The target is a small CPxCG-related zinc finger protein from Halobacteria: MVERTYRCSNCLDNTVSRGFDVSHLSVTCGDCGEFARFVNDDVFEQYRAFEEAPPDHLEWDRLDRAEKFMISDQVVREGRSIEDFEITEA

The starting binder is a nanobody (VHH): EVQLVESGGGLVQPGGSLRLSCAASGFTISSYGMSWVRQAPGKGLEWIGRINTEGSTLYNPSLQSLVTISRDNSKNTLYLQMNSLRAEDTATYYCARDTPKGEMFDYWGQGTTVTVSS

Backbone model:
């Protein structure tokens, strides 16, 4: 049994800890006051890695944070390859 | 009052197609990111895809060839077109609202159930 840390996806500062291992949870953030998705720290660390070294084939800087977290979640928790993602224009 | 109401679920044969609708009220869907997610019996939530405020879409790569997300802003309605359906696509399908900053899934609907079975 390992405690997992979850980070507020709105402010990126506040964390909570739980004794379960899921991709995210939703709770009112004590710091920013928003009802927010708190992402598992492994998802957050993957997001930070992509911020540091953005994938070349995506226009990473044009994605919103929600999209970046969804990709990071799929990569770290579902084992998807970053190369399999693409953005489809309207 | 913000509401999201999914519809269009039902029983479909393998290889069939189905279009789900998500009627939104209390907000303008083009002002928010909108997602489709699903949950198969006994499984966790699986993200399907998202359409952002500018109309660009991002899909779960495992589903990208099977699904299309669209919206009709005049009807304030989000759609999920599903093709080549398989038994593993049996699930309850939800639409959800979020924002670009990471307020993901602040509202979602009651779900509509799709059963793929012969």
């Amino acid at each position: 049994m390992v405690e997992r840390t979850y980070r507020c996806s709105n402010c990126l500062d506040n964390t909570v800890s739980r004794g379960f291992d899921v991709s995210h949870l939703s709770v009112t953030c004590g710091d920013c006051g928003e009802f927010a998705r708190f992402v598992n720290d492994d998802v957050f660390e993957q997001y930070r890695a992509f911020e540091e070294a953005p994938p070349d084939h995506l226009e990473w800087d044009r994605l919103d944070r929600a999209e970046k977290f969804m990709i990071s979640d799929q990569v770290v928790r579902e084992g998807r390859s970053i190369e399999d993602f693409e953005i489809t224009e309207a | 009052e913000v509401q999201l109401v999914e519809s269009g679920g039902g029983l479909v044969q393998p290889g069939g197609s189905l279009r789900l609708s998500c009627a939104a009220s209390g907000f303008t869907i083009s002002s928010y990111g909108m997602s489709w997610v699903r949950q198969a019996p006994g499984k966790g939530l699986e993200w399907i895809g998202r359409i952002n405020t500018e109309g660009s879409t991002l899909y779960n790569p495992s589903l990208q060839s099977l699904v299309t997300i669209s919206r009709d802003n005049s009807k304030n309605t989000l759609y999920l077109q599903m093709n080549s359906l398989r038994a593993e696509d049996t699930a309850t399908y939800y639409c959800a609202r979020d924002t670009p900053k990471g307020e993901m899934f602040d509202y979602w609907g009651q779900g509509t159930t799709v059963t793929v079975s012969s």

Residues are numbered sequentially along each chain, not by an antibody scheme. All structures and effects on binding are computed, so they are plausible estimates and not measurements.

The site centres on a target helix bearing E67, M70 and I71. The nanobody's CDR2 loop meets this helix and runs beside the target's C-terminal tail, while CDR3 reaches toward target S9 and the strand from E34 to R37. Each mutant is made from, and compared with, the template, meaning the best design so far.

What does T57I do in CDR2? The mutant ranks better and becomes the template. Threonine pairs its backbone with target T88 and also hydrogen-bonds to that backbone through its side chain. Isoleucine keeps the pairing and trades the side-chain bond for packing against target A90, which suggests that a branched, nonpolar group suits the end of the tail.

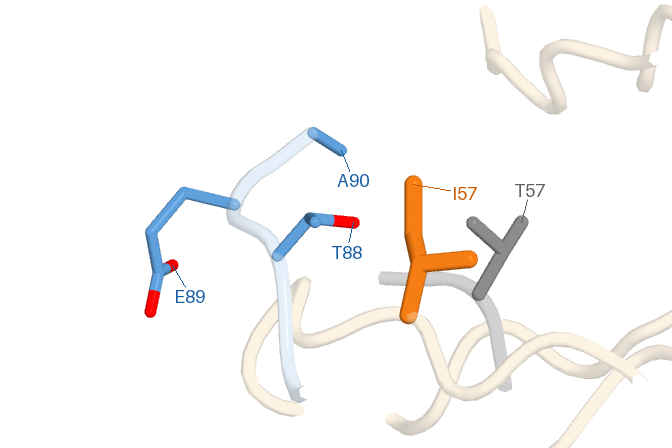
T57I beside target T88, E89 and A90, with the old side chain gray, the new one orange and target residues blue. Each close-up shows one of several predicted models, with close polar atoms joined by dashes; the text follows the consensus of the predictions, so the two can differ.

How do Y59T in CDR2 and G102F in CDR3 fare together? They rank about level with the template, which stays. Tyrosine only grazes target F85 and T88, and threonine finds no lasting partner. Phenylalanine settles against target S9, while binder K101 loses its packing on target N10. The added ring seems to exchange one modest contact for another.

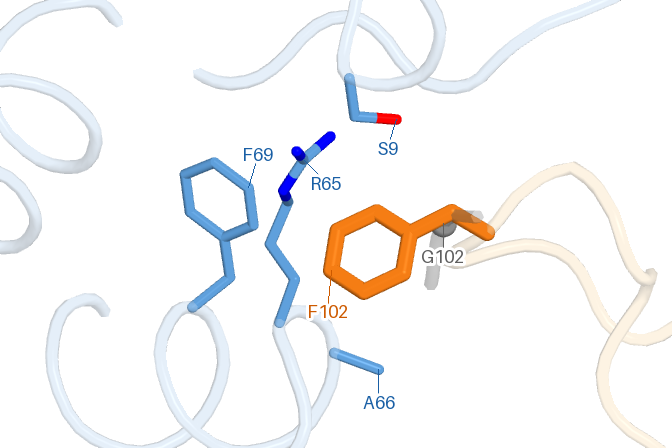
G102F near target S9, R65, A66 and F69.

What follows from shortening neighbouring CDR3 side chains with E103D and M104G? The rank hardly moves, and neither is kept. Position 103 leaves target F69 to pack on N10 and make backbone hydrogen bonds with S9 and R37. Glycine gives up methionine's packing on target F35. The gains and losses may offset each other.

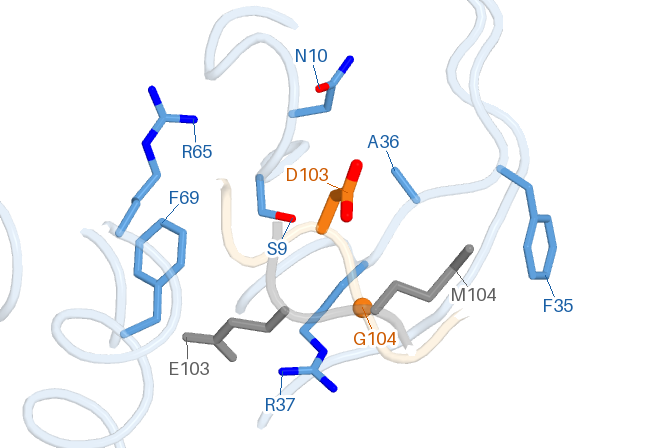
E103D and M104G among target S9, N10, F35, R37 and F69.

How does CDR2 respond to L58W with Y59F? This mutant ranks far worse. In the template, L58 lies against target E67 and I71, and Y59 merely brushes the tail. The mutant cannot be placed reliably on the target, so its contacts are unknown. Tryptophan may be too bulky for the space beside the helix, though its effect is not separated from that of Y59F.

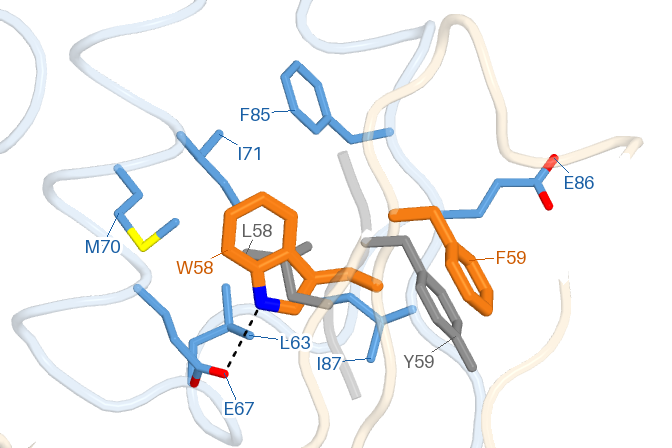
L58W and Y59F near target E67, M70, I71 and F85.

Where does the combination of R50L, Y59R and E103D land? It ranks worse. Leucine still packs on target E67 but cannot make arginine's salt bridges to D64 and E67. Binder R59 gains a salt bridge to target E86, and D103 engages target A36 and R37. Losing the positive charge beside the acidic pair is the likeliest cost, and the new contacts apparently do not cover it.

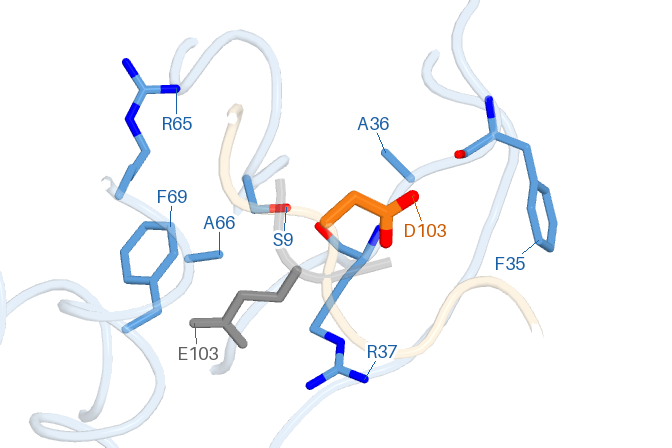
E103D near target A36, R37 and F69.

What comes of S56T and Y59V in CDR2, with K101T in CDR3? The result ranks better, and all three enter the template. Serine hydrogen-bonds to target R62, whereas threonine bonds to the R62 backbone and to E89, and packs on R62 and I87. Binder V59 scarcely reaches the target, and T101 loses lysine's packing on target N10. The visible gain is at position 56, but the credit cannot be divided.

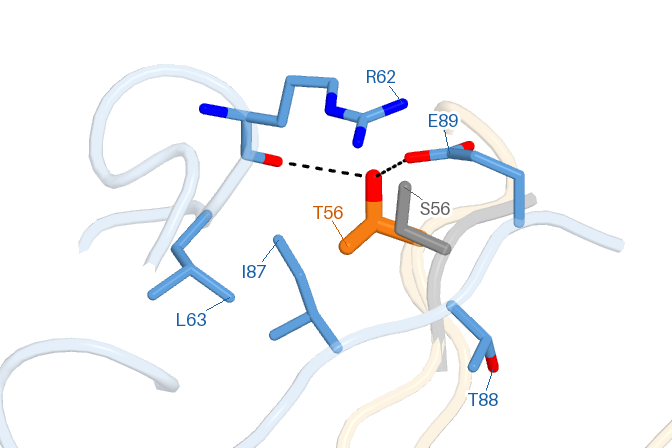
S56T beside target R62, I87 and E89.

What if N52F and T56V make CDR2 more hydrophobic? The mutant ranks far worse, with no dependable model of the complex. In the template, N52 hydrogen-bonds to target E67, T56 to target E89, and both to the backbone of target R62. Neither new side chain can form such bonds, and phenylalanine is also much larger than asparagine. Either factor could contribute.

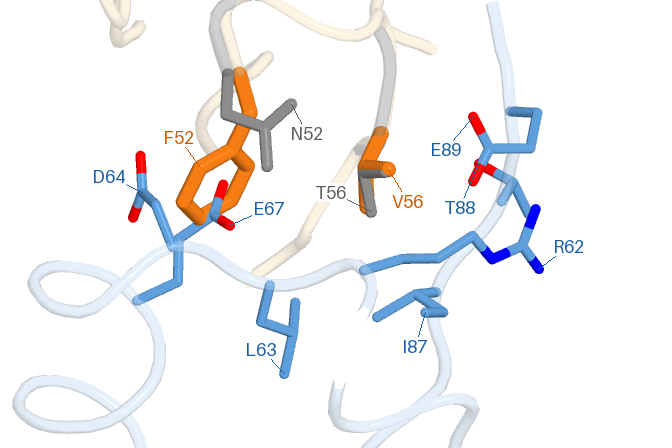
N52F and T56V overlaid on the template's pose, near target R62, D64, E67 and E89.

How do T101K and E103N affect the design? Together they rank better and are carried forward. The restored lysine, like threonine, makes only glancing contact. Glutamate at 103 touches target R37, whereas asparagine pairs backbones with R37, hydrogen-bonds to N10 and packs on N10 and A36. A neutral amide may sit more comfortably near acidic target E34, although both replacements make the loop more positive and neither is tested alone.

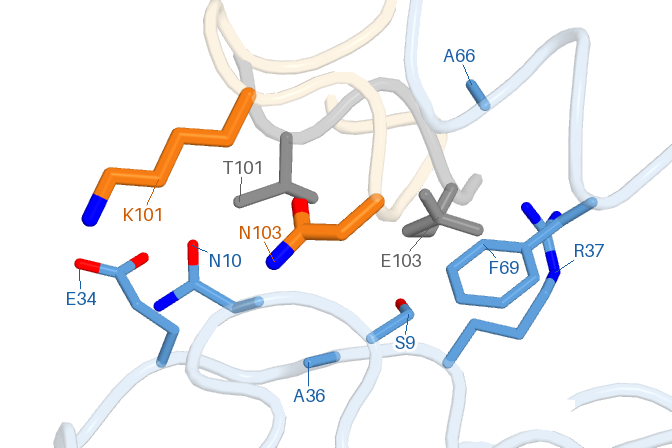
T101K and E103N near target N10, E34, A36 and R37.

What is the effect of N52S together with M104G? The pair ranks far worse. Serine loses asparagine's hydrogen bonds to target R62 and E67, and nearby binder T56 also lets go of R62. Glycine removes packing on target S26 and F35. Since M104G appears earlier in a mutant with little change in rank, suspicion falls mainly on the shorter side chain at 52.

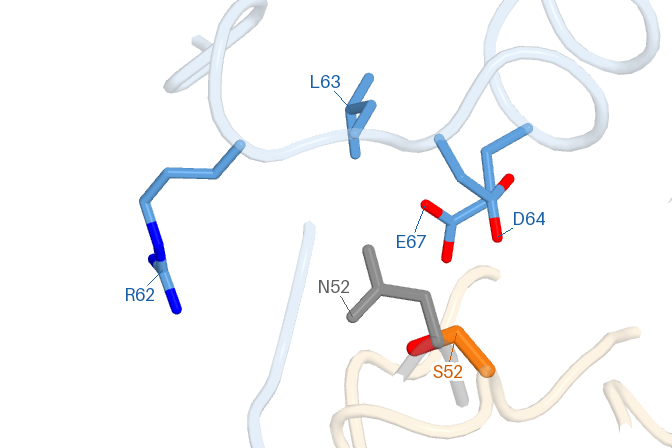
N52S beside target R62, L63, D64 and E67.

How does L58K fare alongside N103W? This mutant ranks far worse, and its position on the target is uncertain. Lysine puts a charge where leucine rests on target I71, even though target E67 is a possible partner. Tryptophan puts a large ring where asparagine fits between target N10 and A36. Either change could upset the fit.

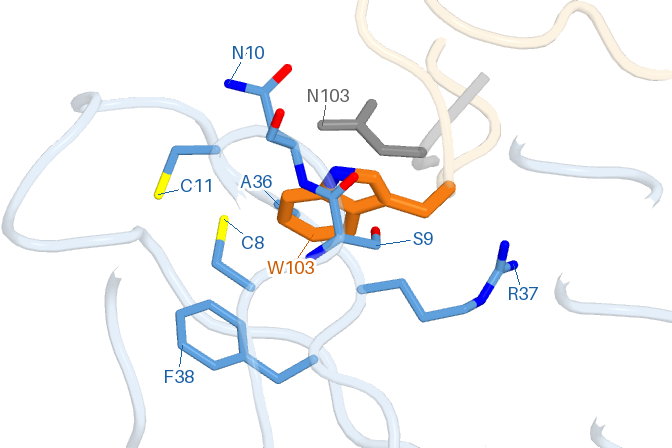
N103W overlaid on the template's pose, near target S9, N10, A36 and R37.

What happens with R50K, T56N and N103H? They rank far worse. Lysine keeps the salt bridge to target D64 but not the one to E67. Binder N56 holds target R62 and loses E89, while H103 packs on target S9 in place of asparagine's contacts. Charge alone may be insufficient at 50, where arginine's broad tip spans both acids, but the other replacements may share the cost.

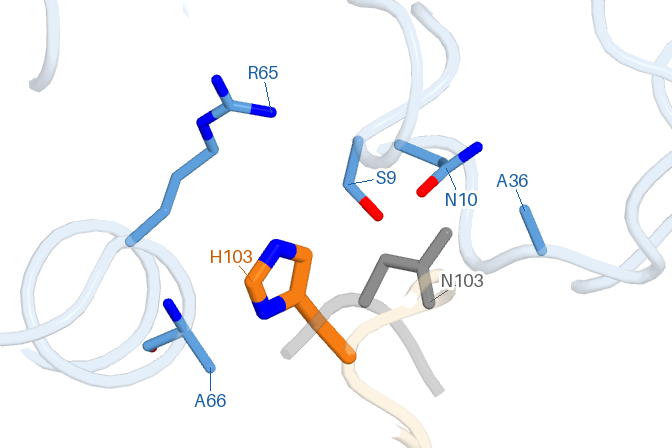
N103H near target S9, N10, A36 and A66.

What does the extra methylene of N103Q do? The rank is essentially unchanged, and the template keeps asparagine. Glutamine gives up the contacts with target N10, A36 and R37, instead hydrogen-bonding to S9 and packing on A66. This single replacement suggests that the position has more than one workable set of partners.

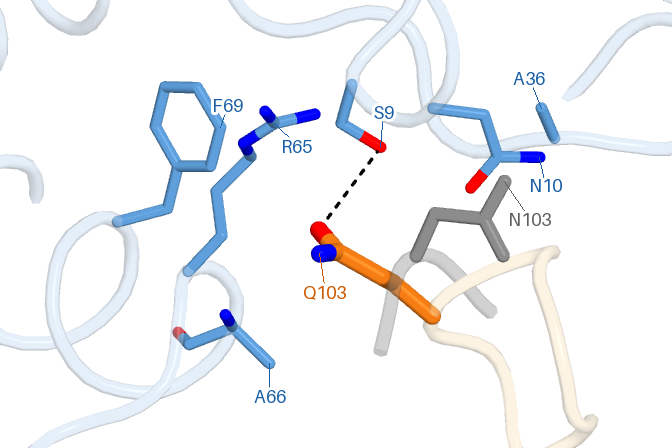
N103Q among target S9, N10, A36 and A66.

Where do N52S, N103D and M104G leave the design? It ranks far worse, and no trustworthy arrangement of the complex emerges. The template uses these positions to reach target R62 and E67, then N10 and R37, then S26 and F35. D103 and G104 are tolerated together in an earlier template, so N52S is again the leading suspect.

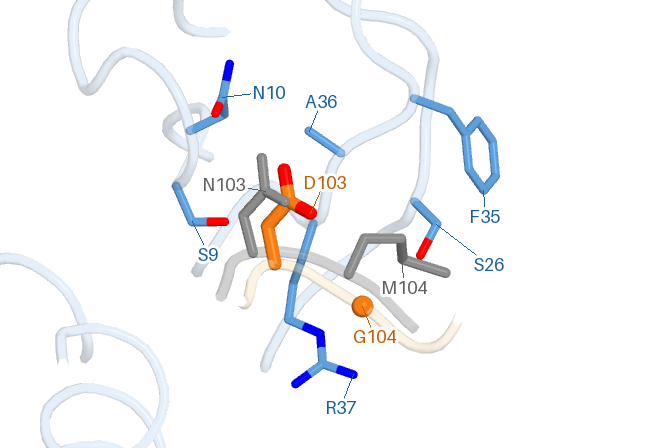
N103D and M104G near target N10, S26, F35 and R37.

What results from R50D, I57F and L58N, all in CDR2? The mutant ranks far worse. It is modelled in a different orientation, with D50 and N58 both meeting target H24 and F57 lacking a stable contact. The salt bridges, helix packing and tail pairing made by these positions are gone. Aspartate would face target D64 and E67 in the old orientation, so repulsion plausibly contributes to the move.

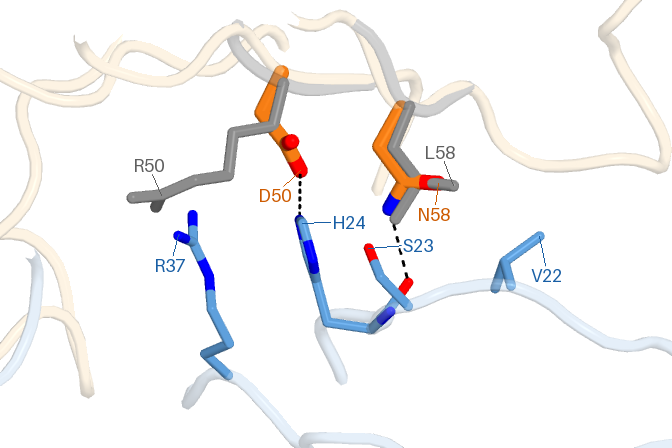
R50D and L58N, with the two binders superimposed, near target V22, S23, H24 and R37.

How does the aliphatic trio G55V, I57V and L58I compare? It ranks far worse than the template. Positions 55 and 57 retain their backbone bonds to target A90 and T88. Isoleucine at 58 keeps target I71 but exchanges E67 for L63 and I87, and binder T56 loses its bond to the target R62 backbone. These modest shifts do not readily explain so large a drop.

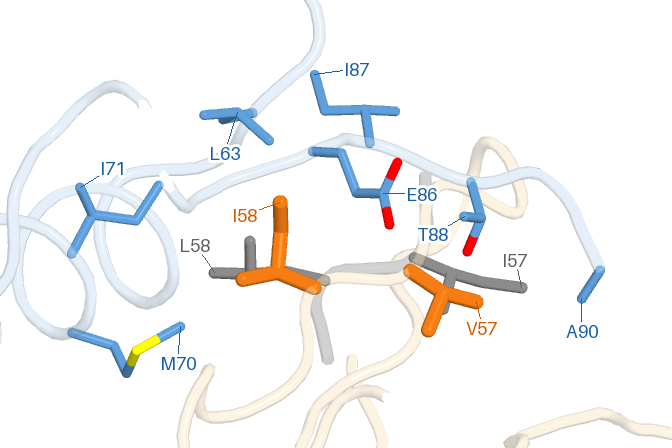
I57V and L58I near target L63, I71, I87, T88 and A90.

What do R50A and T56N do as a pair? They rank far worse. Alanine is uncharged and hardly reaches target E67, so the salt bridges to D64 and E67 disappear. Asparagine at 56 again keeps target R62 and loses E89, and binder N103 loses its backbone pairing with target R37. The result fits a need for arginine at 50, although T56N is never tested alone.

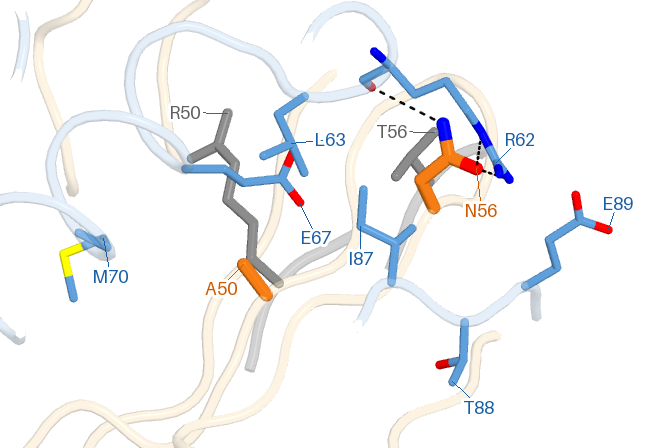
R50A and T56N near target R62, E67, M70 and E89.

How does G55N fare with L58Y? The mutant ranks far worse and has no reliably predicted placement. In the template, G55 pairs its backbone with target A90, and L58 packs on target E67 and I71. Tyrosine may crowd the helix, as proposed for tryptophan. Replacing glycine may also restrict the turn of the loop.

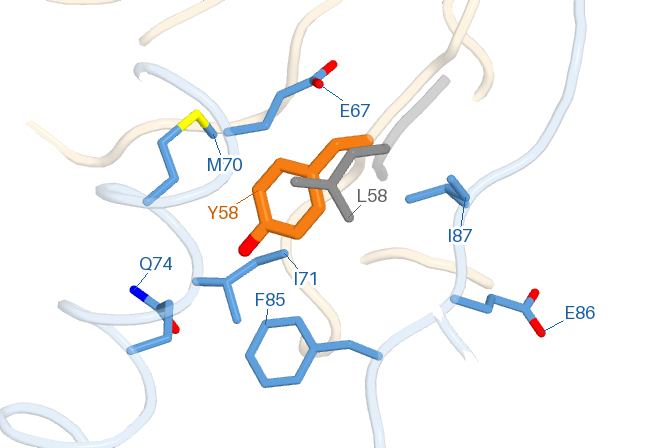
L58Y beside target E67, M70, I71 and I87.

What comes of trimming side chains with T56S and M104A? This mutant ranks better and becomes the template. Serine keeps the hydrogen bond to target E89 but releases R62 and I87, and binder L58 now packs on I87. Alanine lies on target F35 and A36, where methionine touches S26 and F35. Binder R50 and N52 lose their packing on target E67, and N52 its bond to R62, so the contacts explain the gain only partly. A methyl group may simply fit the strand well, and threonine's extra contacts appear dispensable.

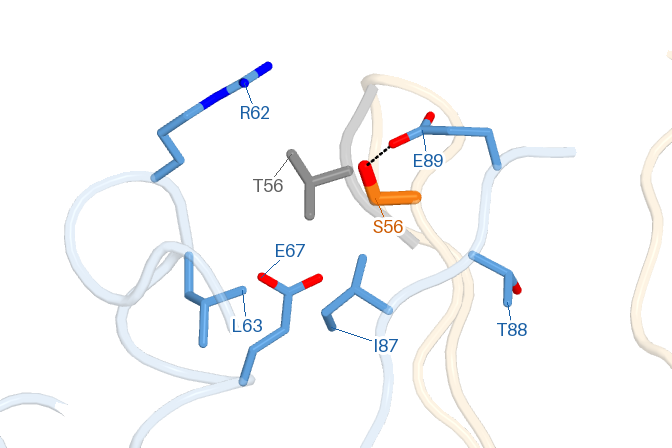
T56S beside target R62, I87 and E89.

How does CDR3 respond to T99S and A104R? The mutant ranks far worse, so neither is kept. Serine loses threonine's faint contact with target F35. Arginine gains a salt bridge to target E34 but gives up alanine's packing on F35 and A36, while binder G102 and N103 lose backbone hydrogen bonds to target R37. The long, charged side chain may draw the loop out of its close fit with the strand.

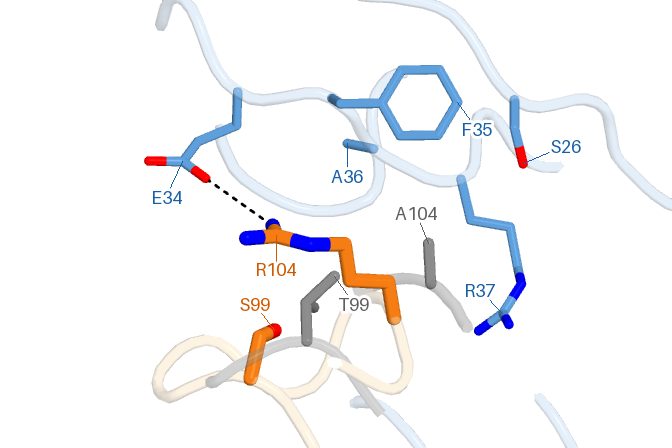
T99S and A104R near target E34, F35, A36 and R37.

The best design overall is the template produced by T56S and M104A: EVQLVESGGGLVQPGGSLRLSCAASGFTISSYGMSWVRQAPGKGLEWIGRINTEGSILVNPSLQSLVTISRDNSKNTLYLQMNSLRAEDTATYYCARDTPKGNAFDYWGQGTTVTVSS

It ranks far better than the start, and its interface is predicted with confidence. Positions 56 and 101 have returned to their starting residues, leaving T57I, Y59V, E103N and M104A as the net replacements.

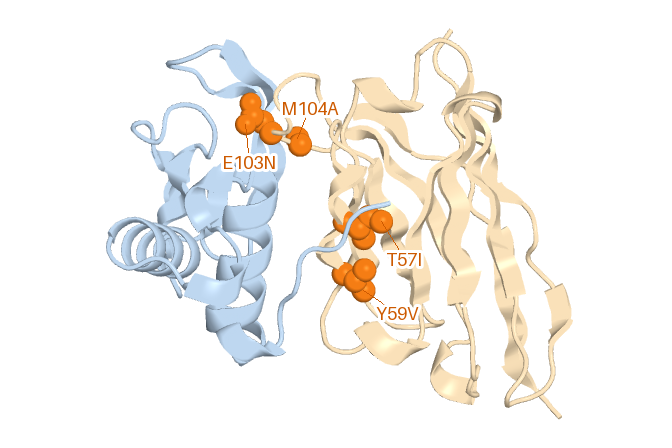
The whole final complex, with the target pale blue, the binder pale orange and side chains that differ from the start as orange spheres.

The predictions favor a binder anchored by CDR2. Arginine at 50 bridges target D64 and E67, asparagine at 52 hydrogen-bonds to E67, and leucine at 58 fits against E67, I71 and I87. Every mutant that alters one of these binder residues ranks worse, usually far worse, though each also carries other replacements. Along the target's tail, the favored pattern is backbone pairing from G55 and I57, nonpolar packing from I57, and a small hydroxyl side chain at 56 for target E89. Binder framework residues add support, W47 on target M70, and P61 and Q64 on target D84 to E86. Position 59 makes little contact and appears tolerant.

In CDR3, the predictions favor a neutral amide at 103 and a small nonpolar residue at 104, with the loop's backbone close to target R37. They argue against aromatic or polar residues at 58, where even isoleucine is suspect, against replacing R50 even with lysine, and against shrinking or enlarging N52. They also caution against arginine at 104, where a new salt bridge does not appear to repay lost packing and backbone hydrogen bonds.